Student: The target is a Reelin domain-containing protein from Eupercaria.

Target sequence: MMPIHPPFKPSSSPPPVILSASSATYRPGGLITLTLEVVQNSSTEFQGFLVQARRRQGNDVLWPVGKFTNINTSMFTALHCKNKKNSTIAQASGEKRKKVQLTWEAPNNSNYGDIYFSASIIQDYTTFWVQMNSSTLRQVSPGSSAAAVSAHRLVR

Starting binder: MSEREKIREELMKLVLEMGKMLEKMDKIIQILKESGKNGDALKAMKEMYADFMQEYFEVIELYVELQ

The two are predicted to dock like this:
């Protein structure tokens, strides 16, 4: 009974990690830098994660959108999900870290509309958080001005 | 105990076992890295680790949804 109690905080406790994006908007074919970082004054380290982008509305809202690029394959592996190549990124082994930066590339078309990023992490193989979602990134037209914005914080 | 609670307990046991498997895979990966001469095996193990991590999180998400 006692050995089956992993720490799990799905509703009221904040995760010890923040997922942020470099912009509150994205363009078709544009790049977004994602940062997954342990909160200030926490001794927590994570040793596993999984991140993908998803559309807010429309068909196939659980299907991943876009792809990860500029991947350091010594530390990370891009995975396909639902036949979407490189649409998900994960750590390739259990190295402990406090910060990761990832590059996401938007699809070259306007078909997906607004998106968000969903992250899952583990502190160890018994302590985890899933479905740590970013704020919405609004799609903007090619050639329109993109506004620089503050980092997005996780929402659960 | 309700059926829902019984399923959640079994899913948690499964999560723990999958976590142990990930830990073992990581140990093998570290040994392969330190040897410096098993590049194909290292690449294969890293790919399997990442794939299994994805399955692991899928089981965790199912456990979460049964709360």
């Amino acid at each position: 009974m006692m050995p089956i109690h992993p720490p799990f905080k799905p509703s009221s406790s904040p995760p010890p990690v923040i997922l942020s994006a470099s912009s509150a908007t994205y363009r078709p074919g544009g790049l977004i830098t994602l940062t997954l970082e342990v909160v200030q004054n926490s001794s927590t380290e994570f040793q596993g994660f999984l991140v993908q982008a998803r559309r807010r509305q429309g068909n196939d809202v659980l299907w991943p959108v876009g792809k990860f690029t500029n991947i350091n394959t010594s530390m990370f592996t891009a995975l396909h999900c639902k036949n979407k190549k490189n649409s998900t990124i994960a750590q390739a082994s259990g190295e402990k870290r406090k910060k990761v930066q990832l590059t996401w590339e938007a699809p070259n078309n306007s078909n997906y509309g607004d998106i968000y990023f969903s992250a899952s992490i583990i502190q160890d193989y018994t302590t985890f958080w899933v479905q740590m979602n970013s704020s919405t990134l609004r799609q903007v037209s090619p050639g329109s001005s993109a506004a620089a914005v503050s980092a997005h914080r996780l929402v659960r | 105990m309700s059926e829902r609670e019984k399923i959640r307990e079994e899913l948690m046991k499964l999560v723990l076992e999958m976590g142990k498997m990930l830990e073992k895979m990581d140990k093998i990966i570290q040994i392969l890295k330190e040897s410096g001469k098993n590049g194909d095996a290292l690449k294969a193990m890293k790919e399997m680790y990442a794939d299994f991590m994805q399955e692991y999180f899928e089981v965790i998400e199912l456990y979460v949804e049964l709360q």

Tutor: All structures and binding effects here are model predictions, so experiments might show something different.

Student: The first trial combines K33N and K46R. On the binder, Lys33 in helix 1 forms a salt bridge with target Glu95, while Lys46 in helix 2 touches target Ala92 and hydrogen-bonds to the backbone of Ser74. What is your verdict?

Tutor: Favourable; predicted binding goes up, and this becomes the reference, the best design so far. Asn33 has no lasting contact, and Arg46 rests against target Ser74 and Ala92. Losing two polar interactions doesn't explain a gain.

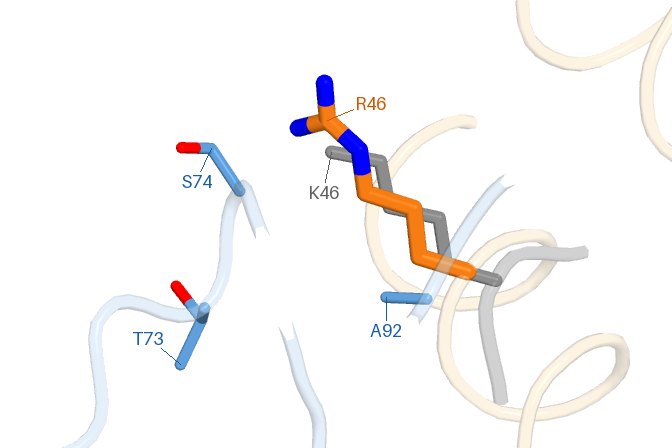
K46R near target Thr73, Ser74 and Ala92, with the old side chain gray, the new one orange and target residues blue. Each close-up shows one of several predicted models, with close polar atoms joined by dashes; the text follows the consensus of the predictions, so the two can differ.

Student: Binder Ala50 touches target Thr77, and binder Val64 touches target Pro7. Should A50K with V64E be avoided?

Tutor: Yes, predicted binding drops sharply, and no reliable pose emerges. Long, charged side chains may fit poorly where small, nonpolar ones meet the target.

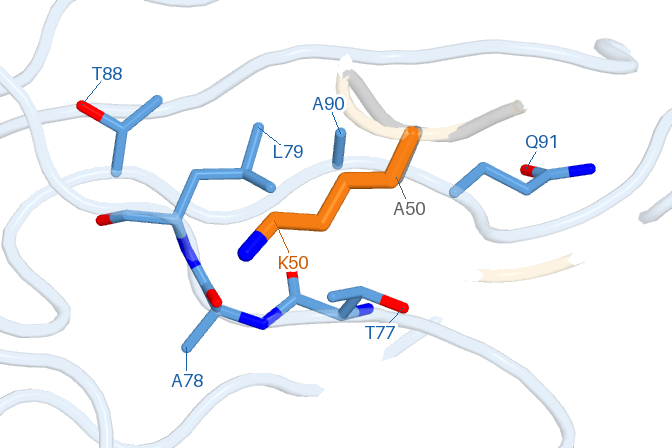
A50K overlaid on the reference pose, near target Thr77, Leu79 and Ala90.

Student: Binder Val15 grazes target Phe128, while binder Phe57 lies against target Phe49, Leu50, Ser120, Ile121, Ile122 and Val130. Do V15L and F57R leave binding unchanged?

Tutor: No, computed binding falls steeply, with no trustworthy pose. I suspect Arg57, since burying a charge in a largely hydrophobic patch is costly.

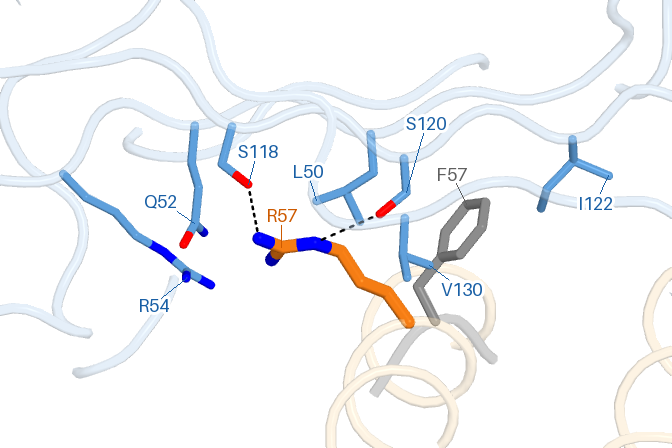
F57R near target Leu50, Ile122 and Val130.

Student: How do you judge E23M with R46N? Binder Glu23 touches target Tyr125, and Arg46 meets target Ser74 and Ala92.

Tutor: Very unfavourable; predicted binding goes down, and the binder's placement is uncertain. Both substitutions remove a charge beside a target loop, but their effects can't be separated.

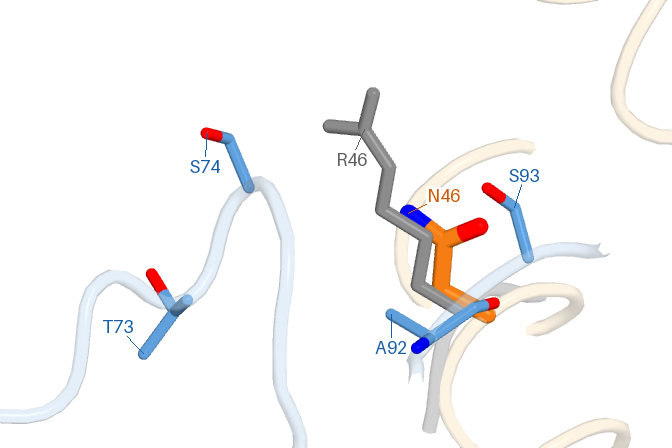
R46N near target Ser74, Ala92 and Ser93.

Student: Binder Met53 contacts target Gly48 and Ile122, beside the patch under Phe57. Should M53A with F57L be avoided?

Tutor: Yes, binding is predicted to be far weaker, with no dependable pose. Both side chains stay nonpolar but shrink, probably leaving the target's strands poorly covered.

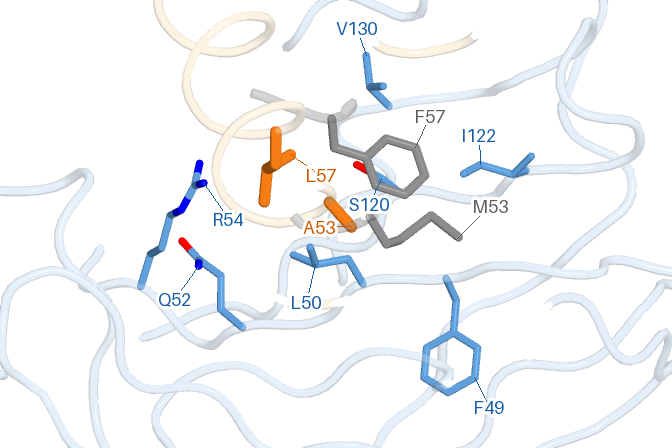
M53A and F57L near target Phe49, Leu50 and Ile122.

Student: Binder Leu22 leans on target Tyr125, and binder Gln54 on target Leu50 and Leu79. Is binding unchanged by L22K and Q54A?

Tutor: No, modelled binding goes down heavily, and no clear pose is found. Lysine brings charge to a nonpolar contact, and alanine may be too short to reach the leucines.

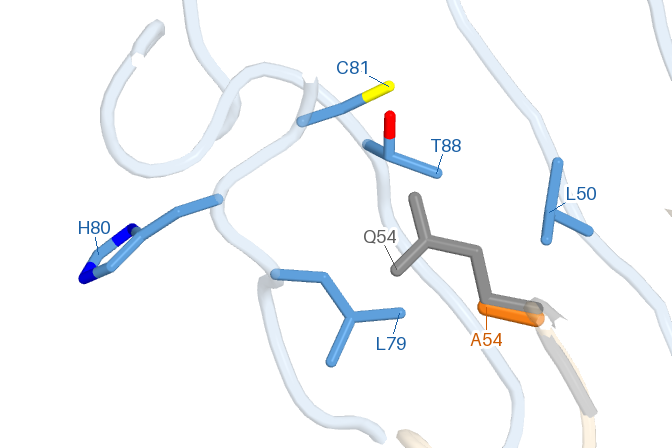
Q54A near target Leu50, Leu79 and Thr88.

Student: What about R46K with Y56W? Binder Arg46 sits against target Ser74 and Ala92, and Tyr56 against target Ile122.

Tutor: Unfavourable; predicted binding goes down. Lys46 regains its hydrogen bond to target Ser74, Trp56 touches target Ile122 and Phe128, and binder Val64 reaches target Ile4. However, binder Phe57 loses target Phe49, so the larger ring may disturb nearby packing.

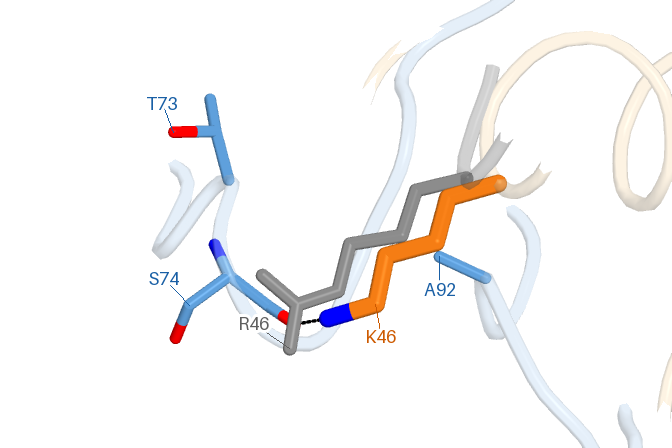
R46K near target Thr73, Ser74 and Ala92.

Student: Should R46M with Y63F be avoided? Besides Arg46, this changes binder Tyr63, which touches target Phe8.

Tutor: Yes, expected binding drops a long way, without a credible pose. Methionine lacks arginine's charge and hydrogen-bond donors, which may matter beside these loops, though the lost tyrosine hydroxyl could contribute.

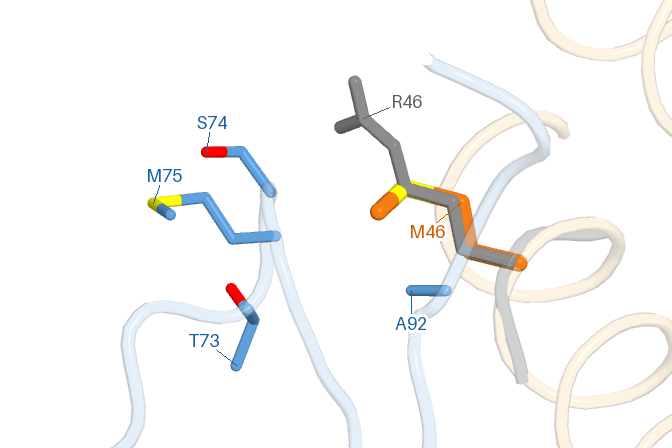
R46M overlaid on the reference pose, near target Ser74, Met75 and Ala92.

Student: Binder Gly39 has no stable target contact, while Gln54 meets target Leu50 and Leu79. Do G39E and Q54M leave binding unchanged?

Tutor: No, predicted binding goes up, and both enter the reference. Met54 keeps those leucines and adds target Thr88; a flexible nonpolar chain plausibly suits them better than an amide. Glu39 makes no steady contact but might stabilise helix 2.

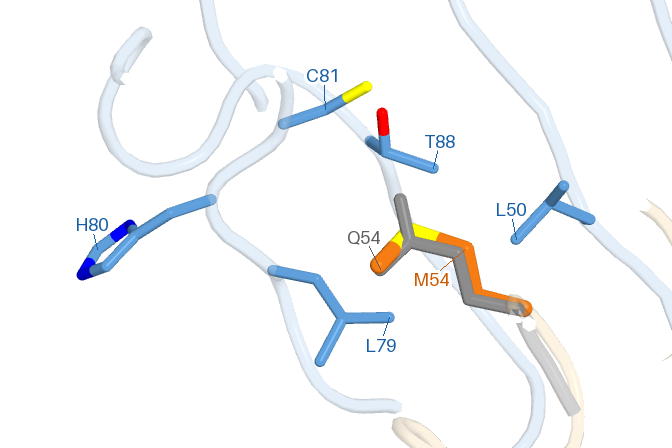
Q54M near target Leu50, Leu79 and Thr88.

Student: Binder Asp51 only brushes target Leu79, and Glu61 brushes target Ser120 and Gln131. What verdict would you give D51Y with E61V?

Tutor: Favourable; computed binding rises, making this the reference. Tyr51 lies on target Leu79 and hydrogen-bonds to the backbone of His80. Val61 meets target Val130 and Gln131, and binder Met54 reaches target Cys81. Replacing marginal acidic contacts probably extends the hydrophobic interface.

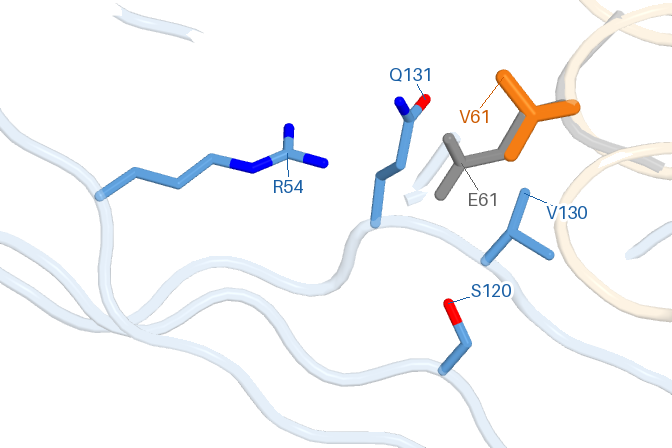
E61V near target Ser120, Val130 and Gln131.

Student: Binder Asp26 touches target Gly94 and hydrogen-bonds to its backbone, near Arg46's contact with target Ala92. Should D26M with R46E be avoided?

Tutor: Yes, predicted binding drops sharply, and the pose moves. Met26 touches target Ser93 and Gly94 without that bond, while Glu46 only skims target Thr77 and Ala92. Binder Ile29 and Tyr49 lose contacts too, suggesting a loosened hold on this loop.

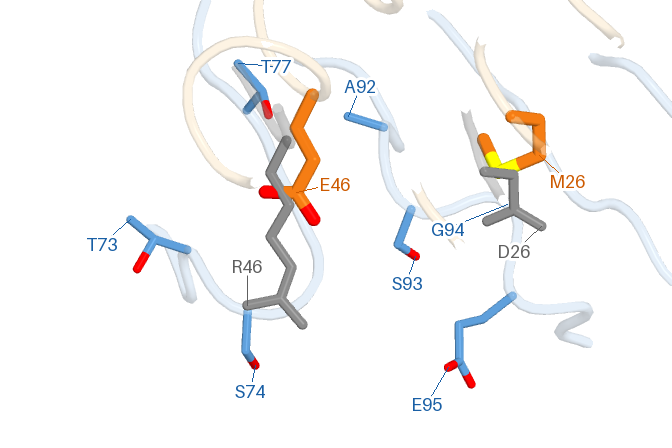
D26M and R46E near target Ser74, Ala92 and Gly94.

Student: Binder Gly19 grazes target Tyr125, and Tyr63 now has no consistent contact. Is binding unchanged with G19L and Y63M?

Tutor: No, it is predicted to fall greatly. Leu19 contacts target Tyr125 and Met63 grazes target Phe8, but binder Tyr56 loses its hydrogen bond to Tyr125's backbone, and Val61 loses target Val130. Leucine may crowd a tight spot.

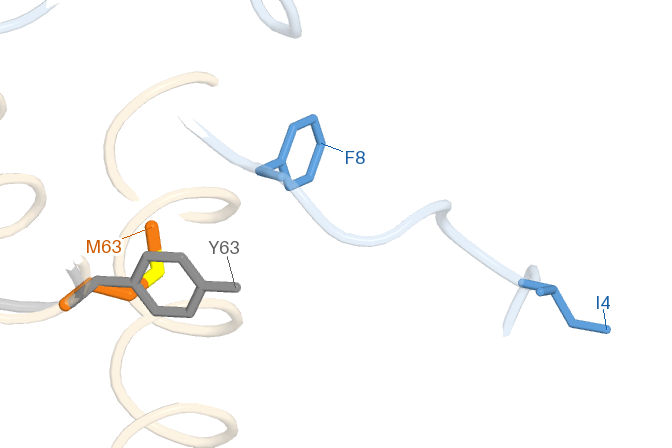
Y63M near target Ile4 and Phe8.

Student: How about D26K with R46N, again replacing the binder residues against target Gly94, Ser74 and Ala92?

Tutor: Strongly unfavourable in the predictions. Lys26 hydrogen-bonds to target Gln47, and Asn46 to the backbone of target Ser93. Yet binder Leu22 loses target Tyr125, and Tyr49 loses target Gln91 and Ala92. The new bonds apparently cannot replace the original fit.

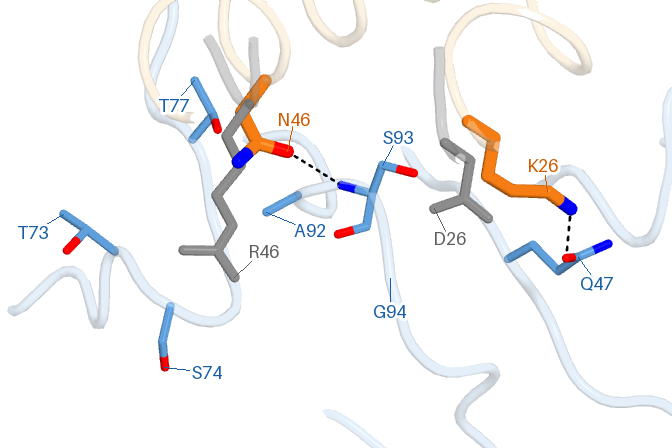
D26K and R46N near target Gln47, Ser93 and Gly94.

Student: Should M53Y with F57V be avoided? Binder Met53 and Phe57 cover the target's strands around Gly48, Leu50 and Ile122.

Tutor: Yes, modelled binding drops. Tyr53 contacts target Gly48, Phe49, Leu50 and Ile122, hydrogen-bonding to Ser120 and the Phe49 backbone. Val57 keeps only target Ser120, and binder Tyr49 loses target Gln91. The new ring may partly compensate for the missing one.

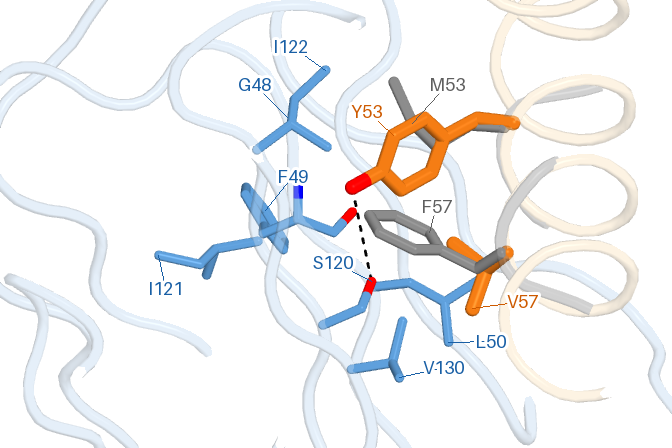
M53Y and F57V near target Phe49, Leu50, Ser120 and Ile122.

Student: Binder Tyr49 spans target Gln91 to Ser93 and hydrogen-bonds to Tyr125; binder Tyr51 engages target Leu79 and His80. Do Y49L and Y51H leave binding unchanged?

Tutor: No, predicted binding goes far down. Leu49 retains target Ala92 and Ser93, and His51 retains target Leu79, but both hydrogen bonds vanish. Binder Ile29, Met53 and Met54 also shed contacts. Tyrosine's reach and hydroxyl probably matter at one or both sites.

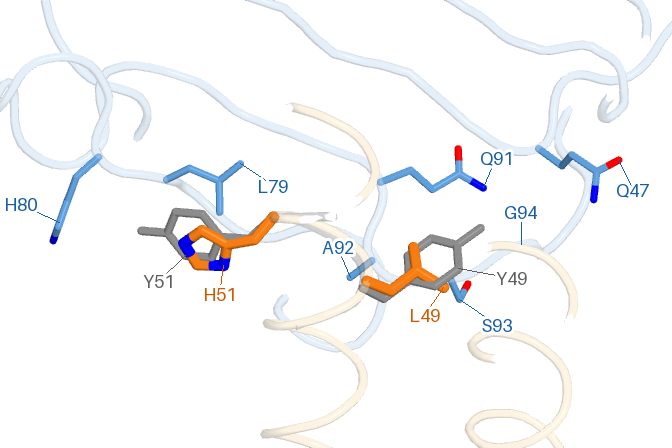
Y49L and Y51H near target Leu79, His80, Ala92 and Ser93.

Student: What is your verdict on D26E with F57W, enlarging the binder residues at target Gly94 and the Leu50 patch?

Tutor: Very unfavourable; expected binding falls, and no convincing pose remains. The chemistry is similar, so size or shape is the likely problem, at either site.

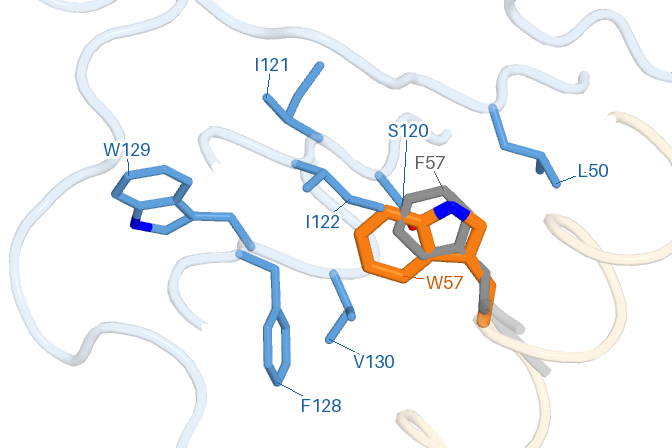
F57W near target Leu50, Ile122 and Val130.

Student: Binder Leu22 and Tyr49 both meet target Tyr125. Should L22Y with Y49W be avoided?

Tutor: Yes, computed binding drops steeply. Tyr22 touches target Gln47, Ile122 and Tyr125, hydrogen-bonding to Gln47, while Trp49 covers target Gln91 to Gly94. But binder positions 49 and 56 lose their hydrogen bonds to Tyr125, and Ile29 loses target Ser93, perhaps through crowding.

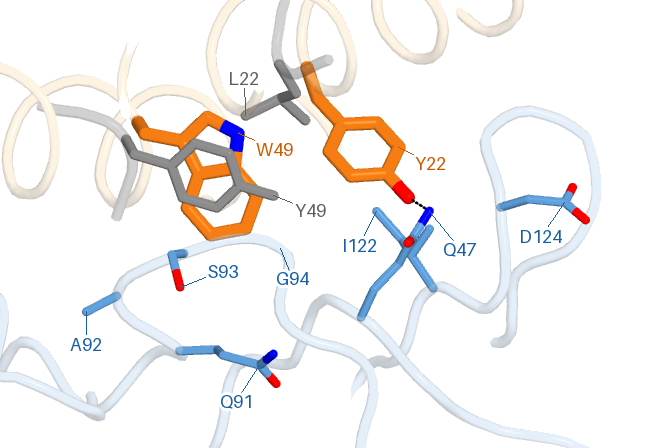
L22Y and Y49W near target Gln47, Ala92 and Ile122.

Student: Binder Leu22 touches target Tyr125, and Val61 touches target Val130 and Gln131. Do L22I and V61L leave binding unchanged?

Tutor: No, predicted binding is much weaker. Ile22 keeps its contact, but Leu61 loses target Val130, while binder Tyr49 and Met53 lose target Gln91 and Gly48, respectively. Branching may matter, although such small changes hardly explain so large a drop.

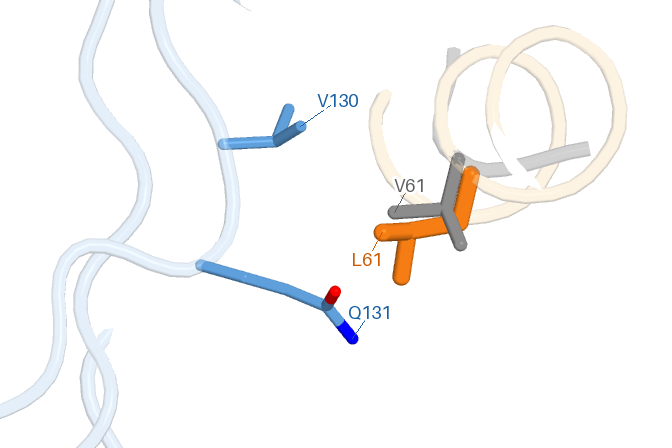
V61L near target Val130 and Gln131.

Student: Binder Tyr63 has no lasting contact, and Glu65 just brushes target Gln131. How do you judge Y63K with E65D?

Tutor: Unfavourable; predicted binding goes down. Neither new residue touches the target steadily, so the contacts offer little explanation.

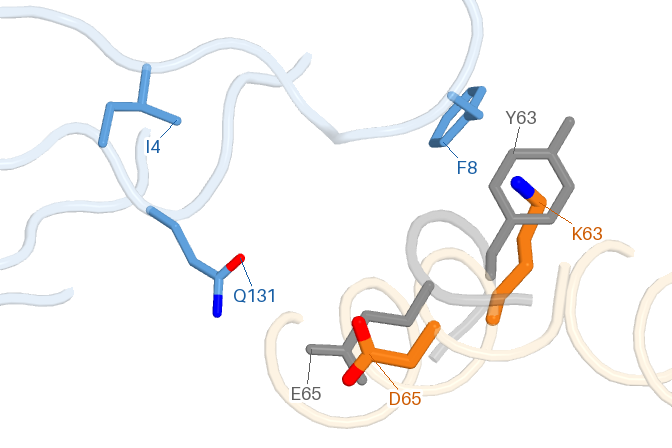
Y63K and E65D near target Ile4, Phe8 and Gln131.

Student: Which design is best overall?

Tutor: The one carrying K33N, G39E, K46R, D51Y, Q54M and E61V. It has a confidently modelled interface and is predicted to bind far better than the start.

Final binder: MSEREKIREELMKLVLEMGKMLEKMDKIIQILNESGKNEDALKAMREMYAYFMMEYFEVIVLYVELQ

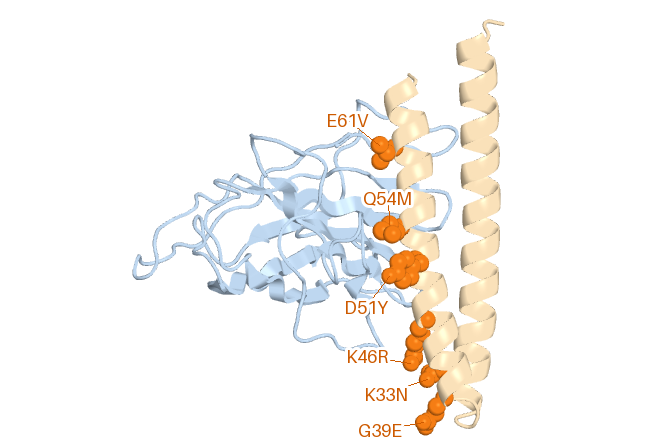
The final complex, with the target pale blue, the binder pale orange and side chains that differ from the start as orange spheres.

Student: So what does this target want from a binder?

Tutor: The predictions favour a closely fitted hydrophobic face on helix 2. Binder Phe57 and Met53 cover the strands around target Leu50 and Ile122, Met54 and Tyr51 extend toward target Leu79, and Ile60 and Val61 meet target Val130. Small Ala50 sits against target Thr77.

At the target's loops, they favour specific polar partners: binder Asp26 for the Gly94 backbone, Arg46 beside Ser74 and Ala92, and Tyr49 and Tyr56 hydrogen-bonding to Tyr125, with nonpolar Leu22 alongside.

Because substitutions come in pairs, individual preferences remain inferences. Still, the predictions argue against putting charge on the hydrophobic face, resizing Phe57, removing binder position 46's positive charge, or adding bulk around target Tyr125, where new contacts come at the expense of existing ones.